# Fitting a nanobody to UDP-glucose 4-epimerase

The target, from a bacterial UDP-glucose 4-epimerase: MNLAVTGGAGFLGYHICKRLSDKFSKIVIIDIAEINKEEYPGNCTFFKVDVRDRQKLKSVLKEVDFVIHSAAALPLWKKKDIFDTNIEGTKNVLTAAEDNGIKRVIFVSSTAVYGVPEKHPIYEDDPLIGVGPYGESKIIAEKICEEFRQKEMCVPIVRPKTFIGTGRLGVFQELSMRM

The starting binder, a nanobody: QVQLQESGGGLVQAGGSLRLSCAASGGTSSINSMAWFRQAPGKAREFAAGINWKDGSTDYEDSVKGRFTISRDNAKNTMYLQMNSLKPEDTAVYYCAASLIYLQYWPYWLYAMDYWGKGTQVTVSS

Backbone model:
């Protein structure tokens, strides 16, 4: 079975590929950022594709059985680009998956749905601040995921806790349970 | 449960005016934005105008900007749409909608609506 990971060039995406490489025959990495292929498992194939490009998504998702959608705009991007990437990008991934008969797409949301901290590092007990453009875009993307669930697609939503320390192990355990 | 009731629709001649109202009831303290959408026969439902409930900021679809004015009365939990210089192309069912979140970018308001009214018909005759 073949896995696609949008945002696979990012920190979380890289670790998803490393942890899941032995569970899949092939991992398709979809990102706008280049990768150093030597740092990735040997069964990874990279496509430089923006999730805003629906037609290219449809093409690279051929023969893919599972999707982890972790691509997102960075919080410091322009508001339009944050919304287009996180909302339209999510719709494009789900639509391209539907067009290819893919039945399972895991959406990686964020605890930023309660507010986006501007400072790093983030500790587990830090207060969440109000909803910003990044958090708003993730809330709307989750609503789109809910619409696709009505179309017989399994769309689990995970909200990684962006805390320094042990919190990062929880997202991989949750992803494994949802697969 | 939030309920939305539209009123004020009807038949009007081109160049005329109508004022739509949408009264919200049932748990309305959680509403952060409200909007009017419209659906012409055989077409998709589209955003027309929106207002953020607490600060009064507004958004408009380009084809209605300058002709339509959205407003609110927070004491009555009521949103209004003043429609001026009406054209036959404005003929549609107009839906009131409400969202639990503050919305900043109108192309995505459709996806964010949590509650919908049943709609009110507006017919603009030539």
């Amino acid at each position: 079975m073949n896995l696609a990971v949008t945002g696979g060039a990012g920190f979380l995406g890289y670790h998803i590929c490393k942890r899941l490489s032995d569970k899949f025959s092939k991992i398709v990495i979809i990102d706008i950022a280049e990768i150093n292929k030597e740092e990735y498992p040997g069964n990874c194939t990279f496509f430089k594709v923006d999730v805003r490009d629906r037609q290219k998504l449809k093409s690279v998702l051929k023969e893919v059985d599972f999707v982890i959608h972790s691509a997102a705009a960075l919080p410091l991007w322009k508001k339009k680009d944050i919304f287009d990437t996180n909302i339209e990008g999510t719709k494009n991934v789900l639509t391209a998956a539907e067009d290819n008969g893919i039945k399972r797409v895991i959406f990686v949301s964020s605890t930023a749905v309660y507010g986006v901290p501007e400072k790093h590092p983030i500790y587990e007990d830090d207060p969440l601040i109000g909803v910003g453009p990044y958090g708003e875009s993730k809330i709307i993307a989750e609503k789109i995921c809910e619409e696709f669930r009505q179309k017989e697609m399994c769309v689990p939503i995970v909200r990684p806790k962006t805390f320094i320390g042990t919190g990062r192990l929880g997202v991989f355990q949750e992803l494994s349970m949802r697969m | 449960q939030v309920q939305l009731q539209e009123s004020g629709g009807g038949l009007v001649q081109a160049g005329g005016s109508l004022r739509l109202s949408c009264a919200a009831s049932g748990g309305t303290s959680s509403i952060n934005s409200m909007a009017w959408f419209r659906q012409a026969p055989g077409k998709a439902r589209e955003f027309a105008a929106g207002i953020n409930w607490k600060d009064g900021s507004t958004d408009y679809e380009d084809s209605v900007k300058g002709r339509f004015t959205i407003s609110r009365d927070n004491a009555k939990n009521t949103m209004y749409l003043q429609m001026n210089s009406l054209k036959p192309e404005d003929t549609a069912v107009y839906y009131c909608a409400a969202s639990l979140i503050y919305l900043q970018y109108w192309p995505y308001w459709l996806y964010a609506m949590d509650y919908w009214g049943k709609g009110t018909q507006v017919t603009v005759s030539s």

The site is a helical surface where the target's hydrophobic Phe83, Ile87, Ile139, Ile140 and Ile144 lie among the charged Asp84, Lys91, Glu136 and Lys143. The nanobody meets it with CDR3, its third binding loop. Numbering is sequential along each chain and follows no antibody scheme.

All structures and outcomes here are computed, so each verdict comes from a predicted interface and not from an experiment. Each trial mutates the template, meaning the best design so far. Mutations are in the binder's CDR3 unless noted.

## CDR3 and the hydrophobic patch

Trial 1. What happens on changing Tyr102 to Ile, Leu103 to Phe and Ala112 to Pro?

Result: The variant is predicted to bind more weakly. In the template, Ala112 rests on the target's Ile140, while Tyr102 and Leu103 only graze the surface. Proline may distort the loop, but the variant has no reliable pose from which to read new contacts, and the three effects cannot be separated.

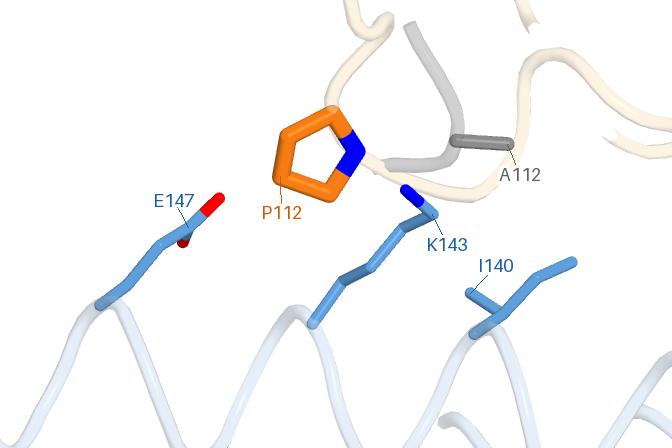
Ala112 to Pro overlaid on the template's pose, with the old side chain gray, the new one orange and the target's Ile140, Lys143 and Glu147 blue. Each close-up shows one of several predicted models, with close polar atoms joined by dashes; the text goes by what most predictions agree on, which may be fewer bonds.

Trial 2. How does the binder respond to Ile101 to Val, Tyr108 to Arg and Tyr111 to Gln?

Result: Weaker binding is predicted. Tyr108 normally covers the target's Phe83 and Ile87 and hydrogen-bonds to Asp84, while Tyr111 lies against the target's Ile87, Lys91, Ile140 and Ile144. The new contacts are uncertain, but flexible polar side chains plausibly suit this greasy patch less well than rings.

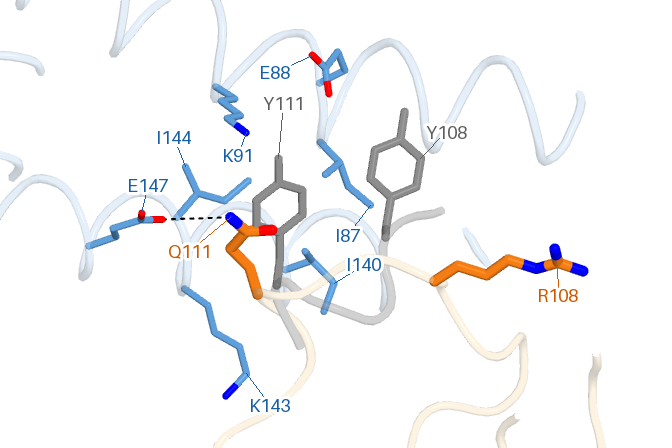
Tyr111 to Gln and Tyr108 to Arg, with the target's Ile87, Glu88, Lys91 and Ile140.

Trial 3. What about Ile101 to Leu, Tyr105 to Met and Tyr111 to Phe?

Result: This design is predicted to bind more weakly, and its placement is unclear. Phenylalanine lacks the hydroxyl that lets Tyr111 hydrogen-bond to the target's Lys91. The other mutations reshape side chains that touch the target's Ile139 and Phe83, so any of the three could matter.

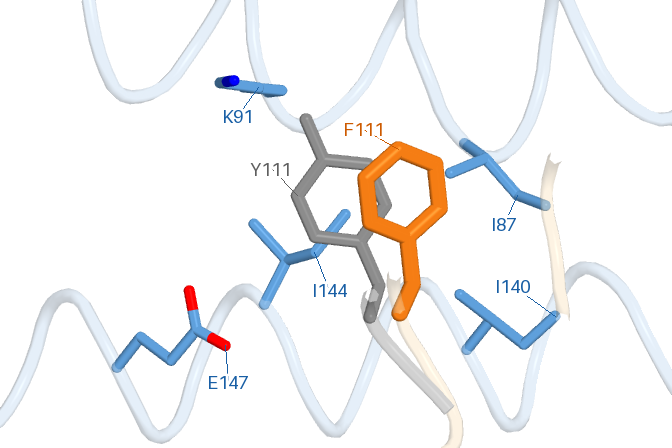
Tyr111 to Phe overlaid on the template's pose, near the target's Ile87, Lys91 and Ile144.

Trial 4. Where do Ile101 to Val, Gln104 to Asp and Tyr111 to Pro lead?

Result: They lead to weaker predicted binding, with no dependable pose. Gln104 hydrogen-bonds to the target's Glu136, so aspartate would probably bring two negative charges together. Proline also removes the broad ring at position 111 and constrains the backbone.

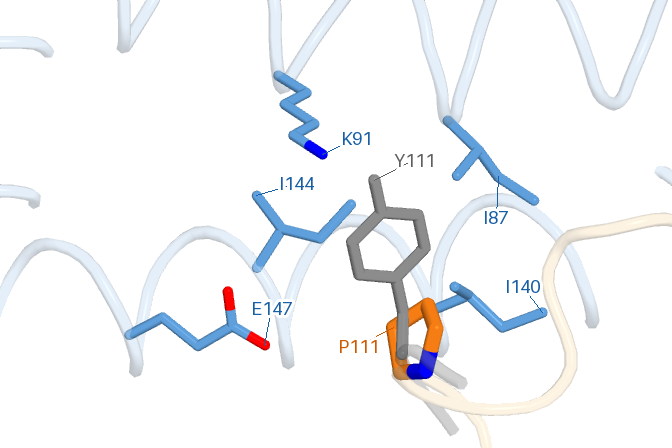
Tyr111 to Pro, with the target's Ile87, Lys91, Ile140 and Ile144.

Trial 5. What is the effect of Ile101 to Val, Tyr105 to Leu and Asp114 to Leu?

Result: The binder is expected to hold more weakly. In the template, Asp114 forms a salt bridge with the target's Lys143, and Tyr105 leans on the target's Phe83. Leucine supplies neither a charge nor a ring, a plausible cost, although the new arrangement is unresolved.

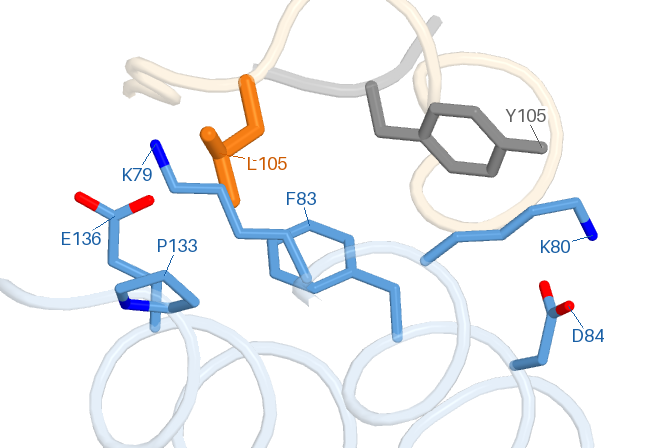
Tyr105 to Leu, with the target's Lys79, Lys80, Phe83 and Glu136.

## Around the target's Glu136, Phe83 and Ile87

Trial 6. What does Tyr102 to Asp do on its own?

Result: It weakens predicted binding and leaves the pose uncertain. Tyr102 only brushes the target's Glu136, so lost contact explains little. Aspartate might repel that glutamate, or the tyrosine might help shape the loop.

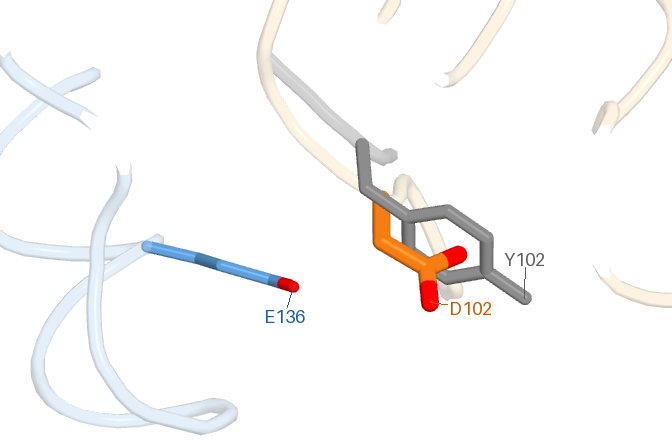
Tyr102 to Asp, with the target's Glu136.

Trial 7. How do Ile101 to Leu, Tyr105 to Trp and Tyr108 to Lys fare together?

Result: The combination is predicted to bind more weakly. Lysine could in principle pair with the target's Asp84, the hydrogen-bond partner of Tyr108, but no trustworthy pose supports this. Tryptophan may also fit poorly where Tyr105 meets the target's Phe83.

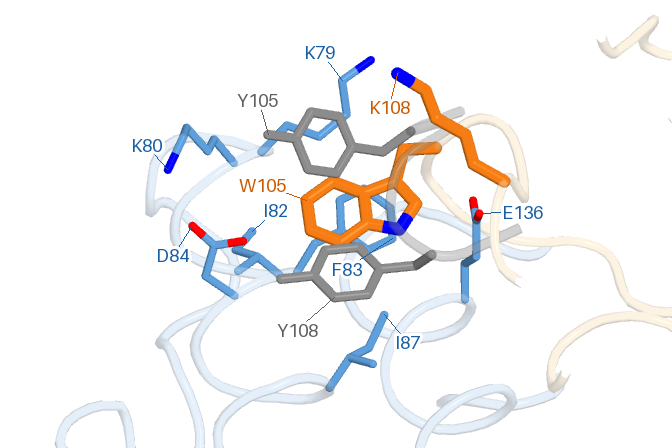
Tyr105 to Trp and Tyr108 to Lys overlaid on the template's pose, near the target's Phe83, Asp84 and Ile87.

Trial 8. What if the only mutation is Tyr111 to Ile?

Result: Predicted binding is weaker, and this time one position is responsible. The variant cannot be placed with confidence, but a short, branched side chain is unlikely to span the target's Ile87, Ile140 and Ile144, and it cannot hydrogen-bond to Lys91. Hydrophobicity alone seems insufficient here.

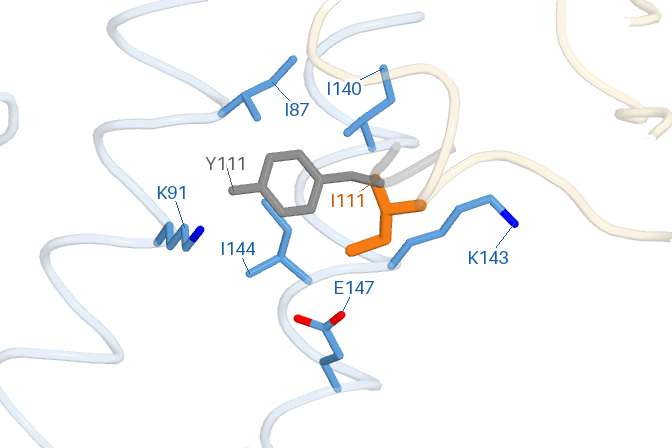
Tyr111 to Ile, with the target's Ile87, Lys91, Ile140 and Ile144.

Trial 9. What follows from Ile101 to Val, Tyr102 to Leu and Gln104 to Val?

Result: The design is predicted to bind more weakly, without a settled pose. Valine's side chain cannot replace the hydrogen bond from Gln104 to the target's Glu136. Shortening Ile101 may also loosen its fit against the target's Ile139.

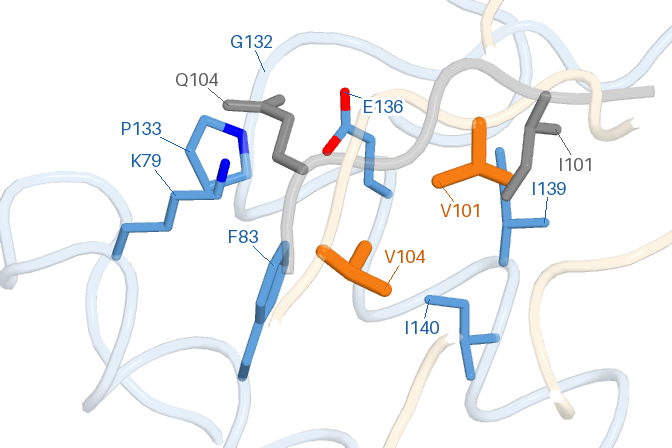
Gln104 to Val and Ile101 to Val, with the target's Glu136, Ile139 and Ile140.

Trial 10. How much do Tyr102 to Phe, Tyr111 to Phe and Asp114 to Asn matter?

Result: Together they weaken predicted binding. The shapes hardly change, but the binder gives up the hydroxyl that reaches the target's Lys91 and the charge that pairs with the target's Lys143. This suggests that polar groups count, though no reliable structure shows which.

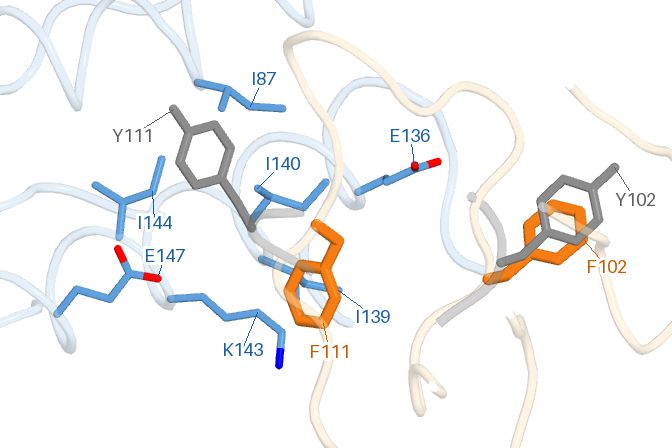
Tyr111 to Phe and Tyr102 to Phe overlaid on the template's pose, near the target's Ile87, Glu136 and Ile140.

Trial 11. What comes of Gln104 to Asn alone?

Result: The variant is predicted to bind more weakly, so the starting design is still the template. Asparagine keeps the amide but holds it one carbon closer to the backbone. That may spoil the hydrogen-bond geometry with the target's Glu136, although the new pose is too uncertain to tell.

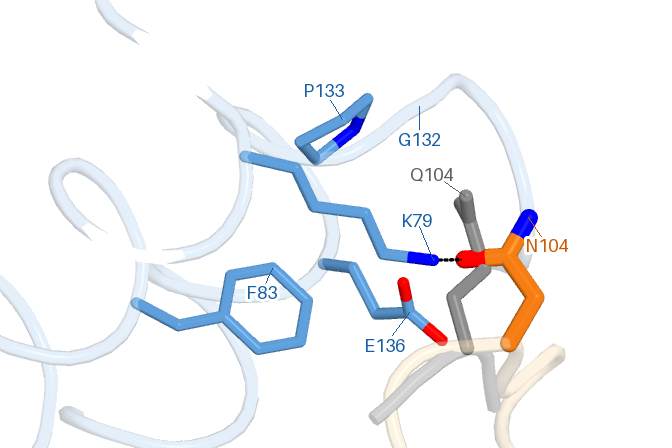
Gln104 to Asn, with the target's Lys79, Pro133 and Glu136.

Trial 12. And what comes of Tyr108 to Gly alone?

Result: This variant is predicted to bind more tightly and becomes the template. Glycine gives up the ring's packing and its hydrogen bond to the target's Asp84, and only skims the target's Phe83, Glu136 and Ile140.

The binder also shifts. Its Lys54, in CDR2, now meets the target's Ile129, and its Tyr105 reaches the target's Gly132 and Pro133, while Tyr111 loses its hydrogen bond to the target's Lys91. The gain probably comes from this repositioning, which a small, flexible residue may permit.

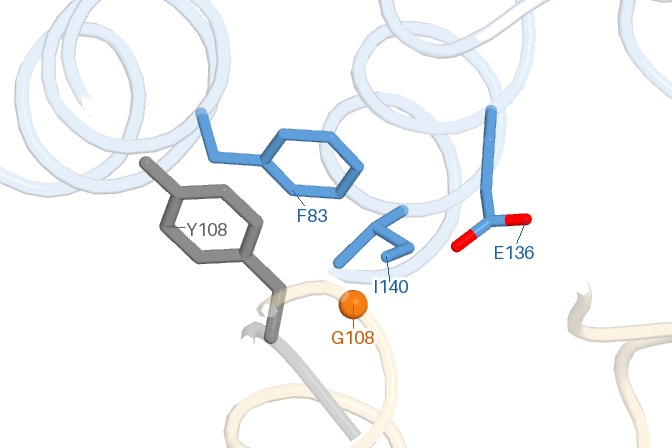
Tyr108 to Gly, with the earlier binder overlaid on the variant's pose near the target's Phe83, Glu136 and Ile140.

## The target's Lys143 and the wider binding face

Trial 13. What happens with Leu100 to Arg, Gln104 to Thr and Gly108 to Tyr?

Result: The design is predicted to bind far more tightly, and all three mutations enter the template. The pose shifts again. Tyr108 regains the target's Phe83, Asp84 and Ile87. Where Gln104 had kept only a backbone hydrogen bond to the target's Glu136, Thr104 adds a side-chain bond and packing there, plus a backbone bond to the target's Lys79.

Tyr111 recovers its bond to the target's Lys91, while the binder's Lys54 loses its contact. Arg100, replacing a leucine with no steady partner, sits near the target's like-charged Lys143, a possible cost. Since Tyr108 is back, the advantage over the starting design belongs to Arg100 and Thr104 as a pair, with the contacts pointing toward threonine.

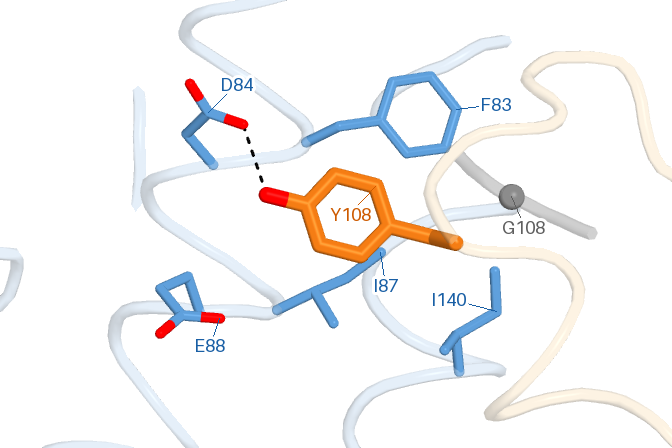
Gly108 to Tyr, with the earlier binder overlaid on the variant's pose near the target's Phe83, Asp84 and Ile87.

Trial 14. How does this template take Arg100 to Thr, Tyr108 to Lys and Tyr111 to Leu?

Result: Far weaker binding is predicted, and no clear pose emerges. Threonine removes the positive charge beside the target's Lys143, but both rings that cover the target's Ile87 go too, along with their hydrogen bonds. Those losses probably outweigh any relief.

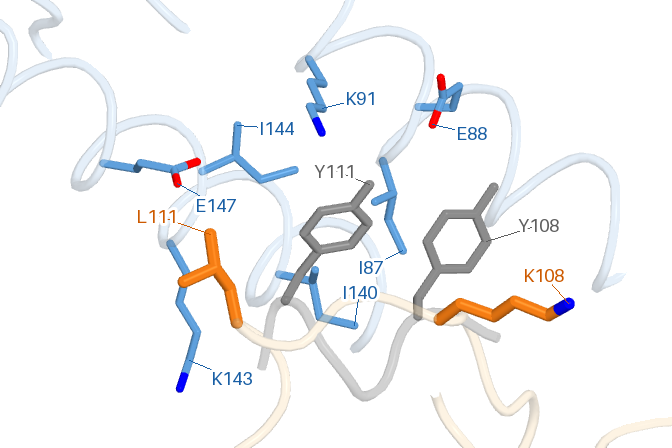
Tyr111 to Leu and Tyr108 to Lys, with the target's Ile87, Glu88, Lys91 and Ile144.

Trial 15. What about Asn32 to Arg in CDR1, Trp53 to Leu in CDR2 and Thr104 to Lys?

Result: The variant is predicted to bind far more weakly. Neither Asn32 nor Trp53 has a steady target contact, so suspicion falls on position 104. Lysine complements the charge of the target's Glu136 but may be too long for threonine's place. With the pose in doubt, indirect effects from the other loops remain possible.

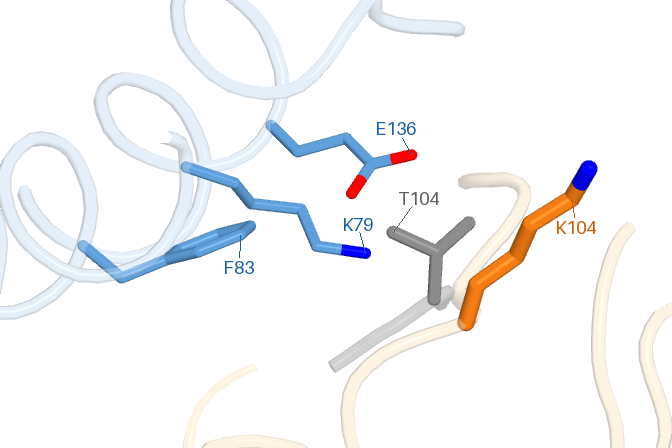
Thr104 to Lys, with the target's Lys79, Phe83 and Glu136.

Trial 16. Where do Asn52 to Arg in CDR2, Ser99 to Asp and Leu103 to Phe take the design?

Result: It is predicted to bind more tightly, and all three are carried forward. Ser99 had no stable partner, whereas Asp99 forms a salt bridge with the target's Lys143. That lysine also gains a backbone hydrogen bond with the binder's Ala112 and is no longer close to Arg100. Thr104 loses its bond to the target's Lys79.

Leu103 rested on the target's Ile140, and the larger Phe103 spreads across Glu136 and Ile139 as well. Position 52 makes no lasting contact before or after. No single mutation can claim the gain, and Phe103 also appears in the unfavorable trial 1, so its company may matter.

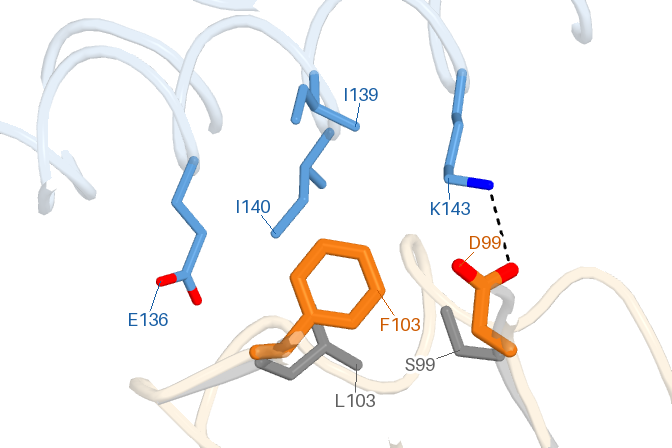
Leu103 to Phe and Ser99 to Asp, with the target's Glu136, Ile139, Ile140 and Lys143.

Trial 17. What is the effect of Ile101 to Leu, Tyr102 to Phe and Tyr105 to Phe?

Result: Predicted binding is far weaker, and the template stays. Ile101 fits against the target's Leu128 and Ile139, and Tyr105 against the target's Lys79 and Phe83, while Tyr102 hardly touches. Altered branching or missing hydroxyls may unsettle the loop, but the variant has no credible pose, and the old contacts do not explain so large a drop.

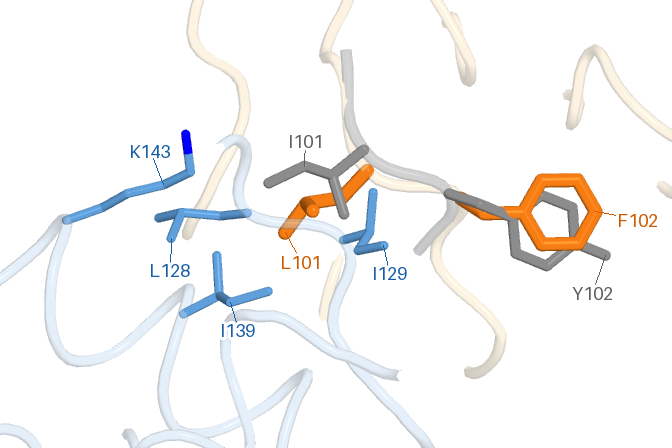
Ile101 to Leu and Tyr102 to Phe overlaid on the template's pose, near the target's Leu128, Ile129 and Ile139.

## The whole interface

The best design comes from trial 16 and is predicted to bind far more tightly than the start. It carries Asn52 to Arg, Ser99 to Asp, Leu100 to Arg, Leu103 to Phe and Gln104 to Thr.

Its sequence: QVQLQESGGGLVQAGGSLRLSCAASGGTSSINSMAWFRQAPGKAREFAAGIRWKDGSTDYEDSVKGRFTISRDNAKNTMYLQMNSLKPEDTAVYYCAADRIYFTYWPYWLYAMDYWGKGTQVTVSS

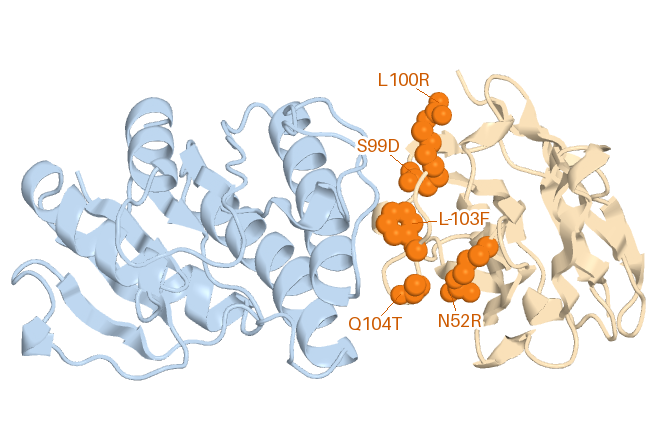
The final complex, with the target pale blue, the binder pale orange and side chains that differ from the start as orange spheres.

The predictions favor a CDR3 that covers the hydrophobic patch with large side chains. Ile101 and Phe103 gather around the target's Ile139, with Phe103 and the small Ala112 on its Ile140. Tyr105 and Tyr108 share the target's Phe83, and Tyr111 lies on the target's Lys91 and Ile144. Position 108 allows an alternative, since glycine improves the starting design in a shifted pose, but the best design has tyrosine, hydrogen-bonded to the target's Asp84.

Around the patch, the predictions favor matched polar partners: a compact threonine at 104 for the target's Glu136, and aspartates at 99 and 114 for the target's Lys143.

The clearest things to avoid are Asp102, Asn104 and Ile111, each of which weakens predicted binding on its own. Evidence from combined mutations also argues, less firmly, against a charge at 104, a positive charge at 108, proline at 111 or 112, and even conservative replacements of Ile101, Tyr102, Tyr105, Tyr111 or Asp114.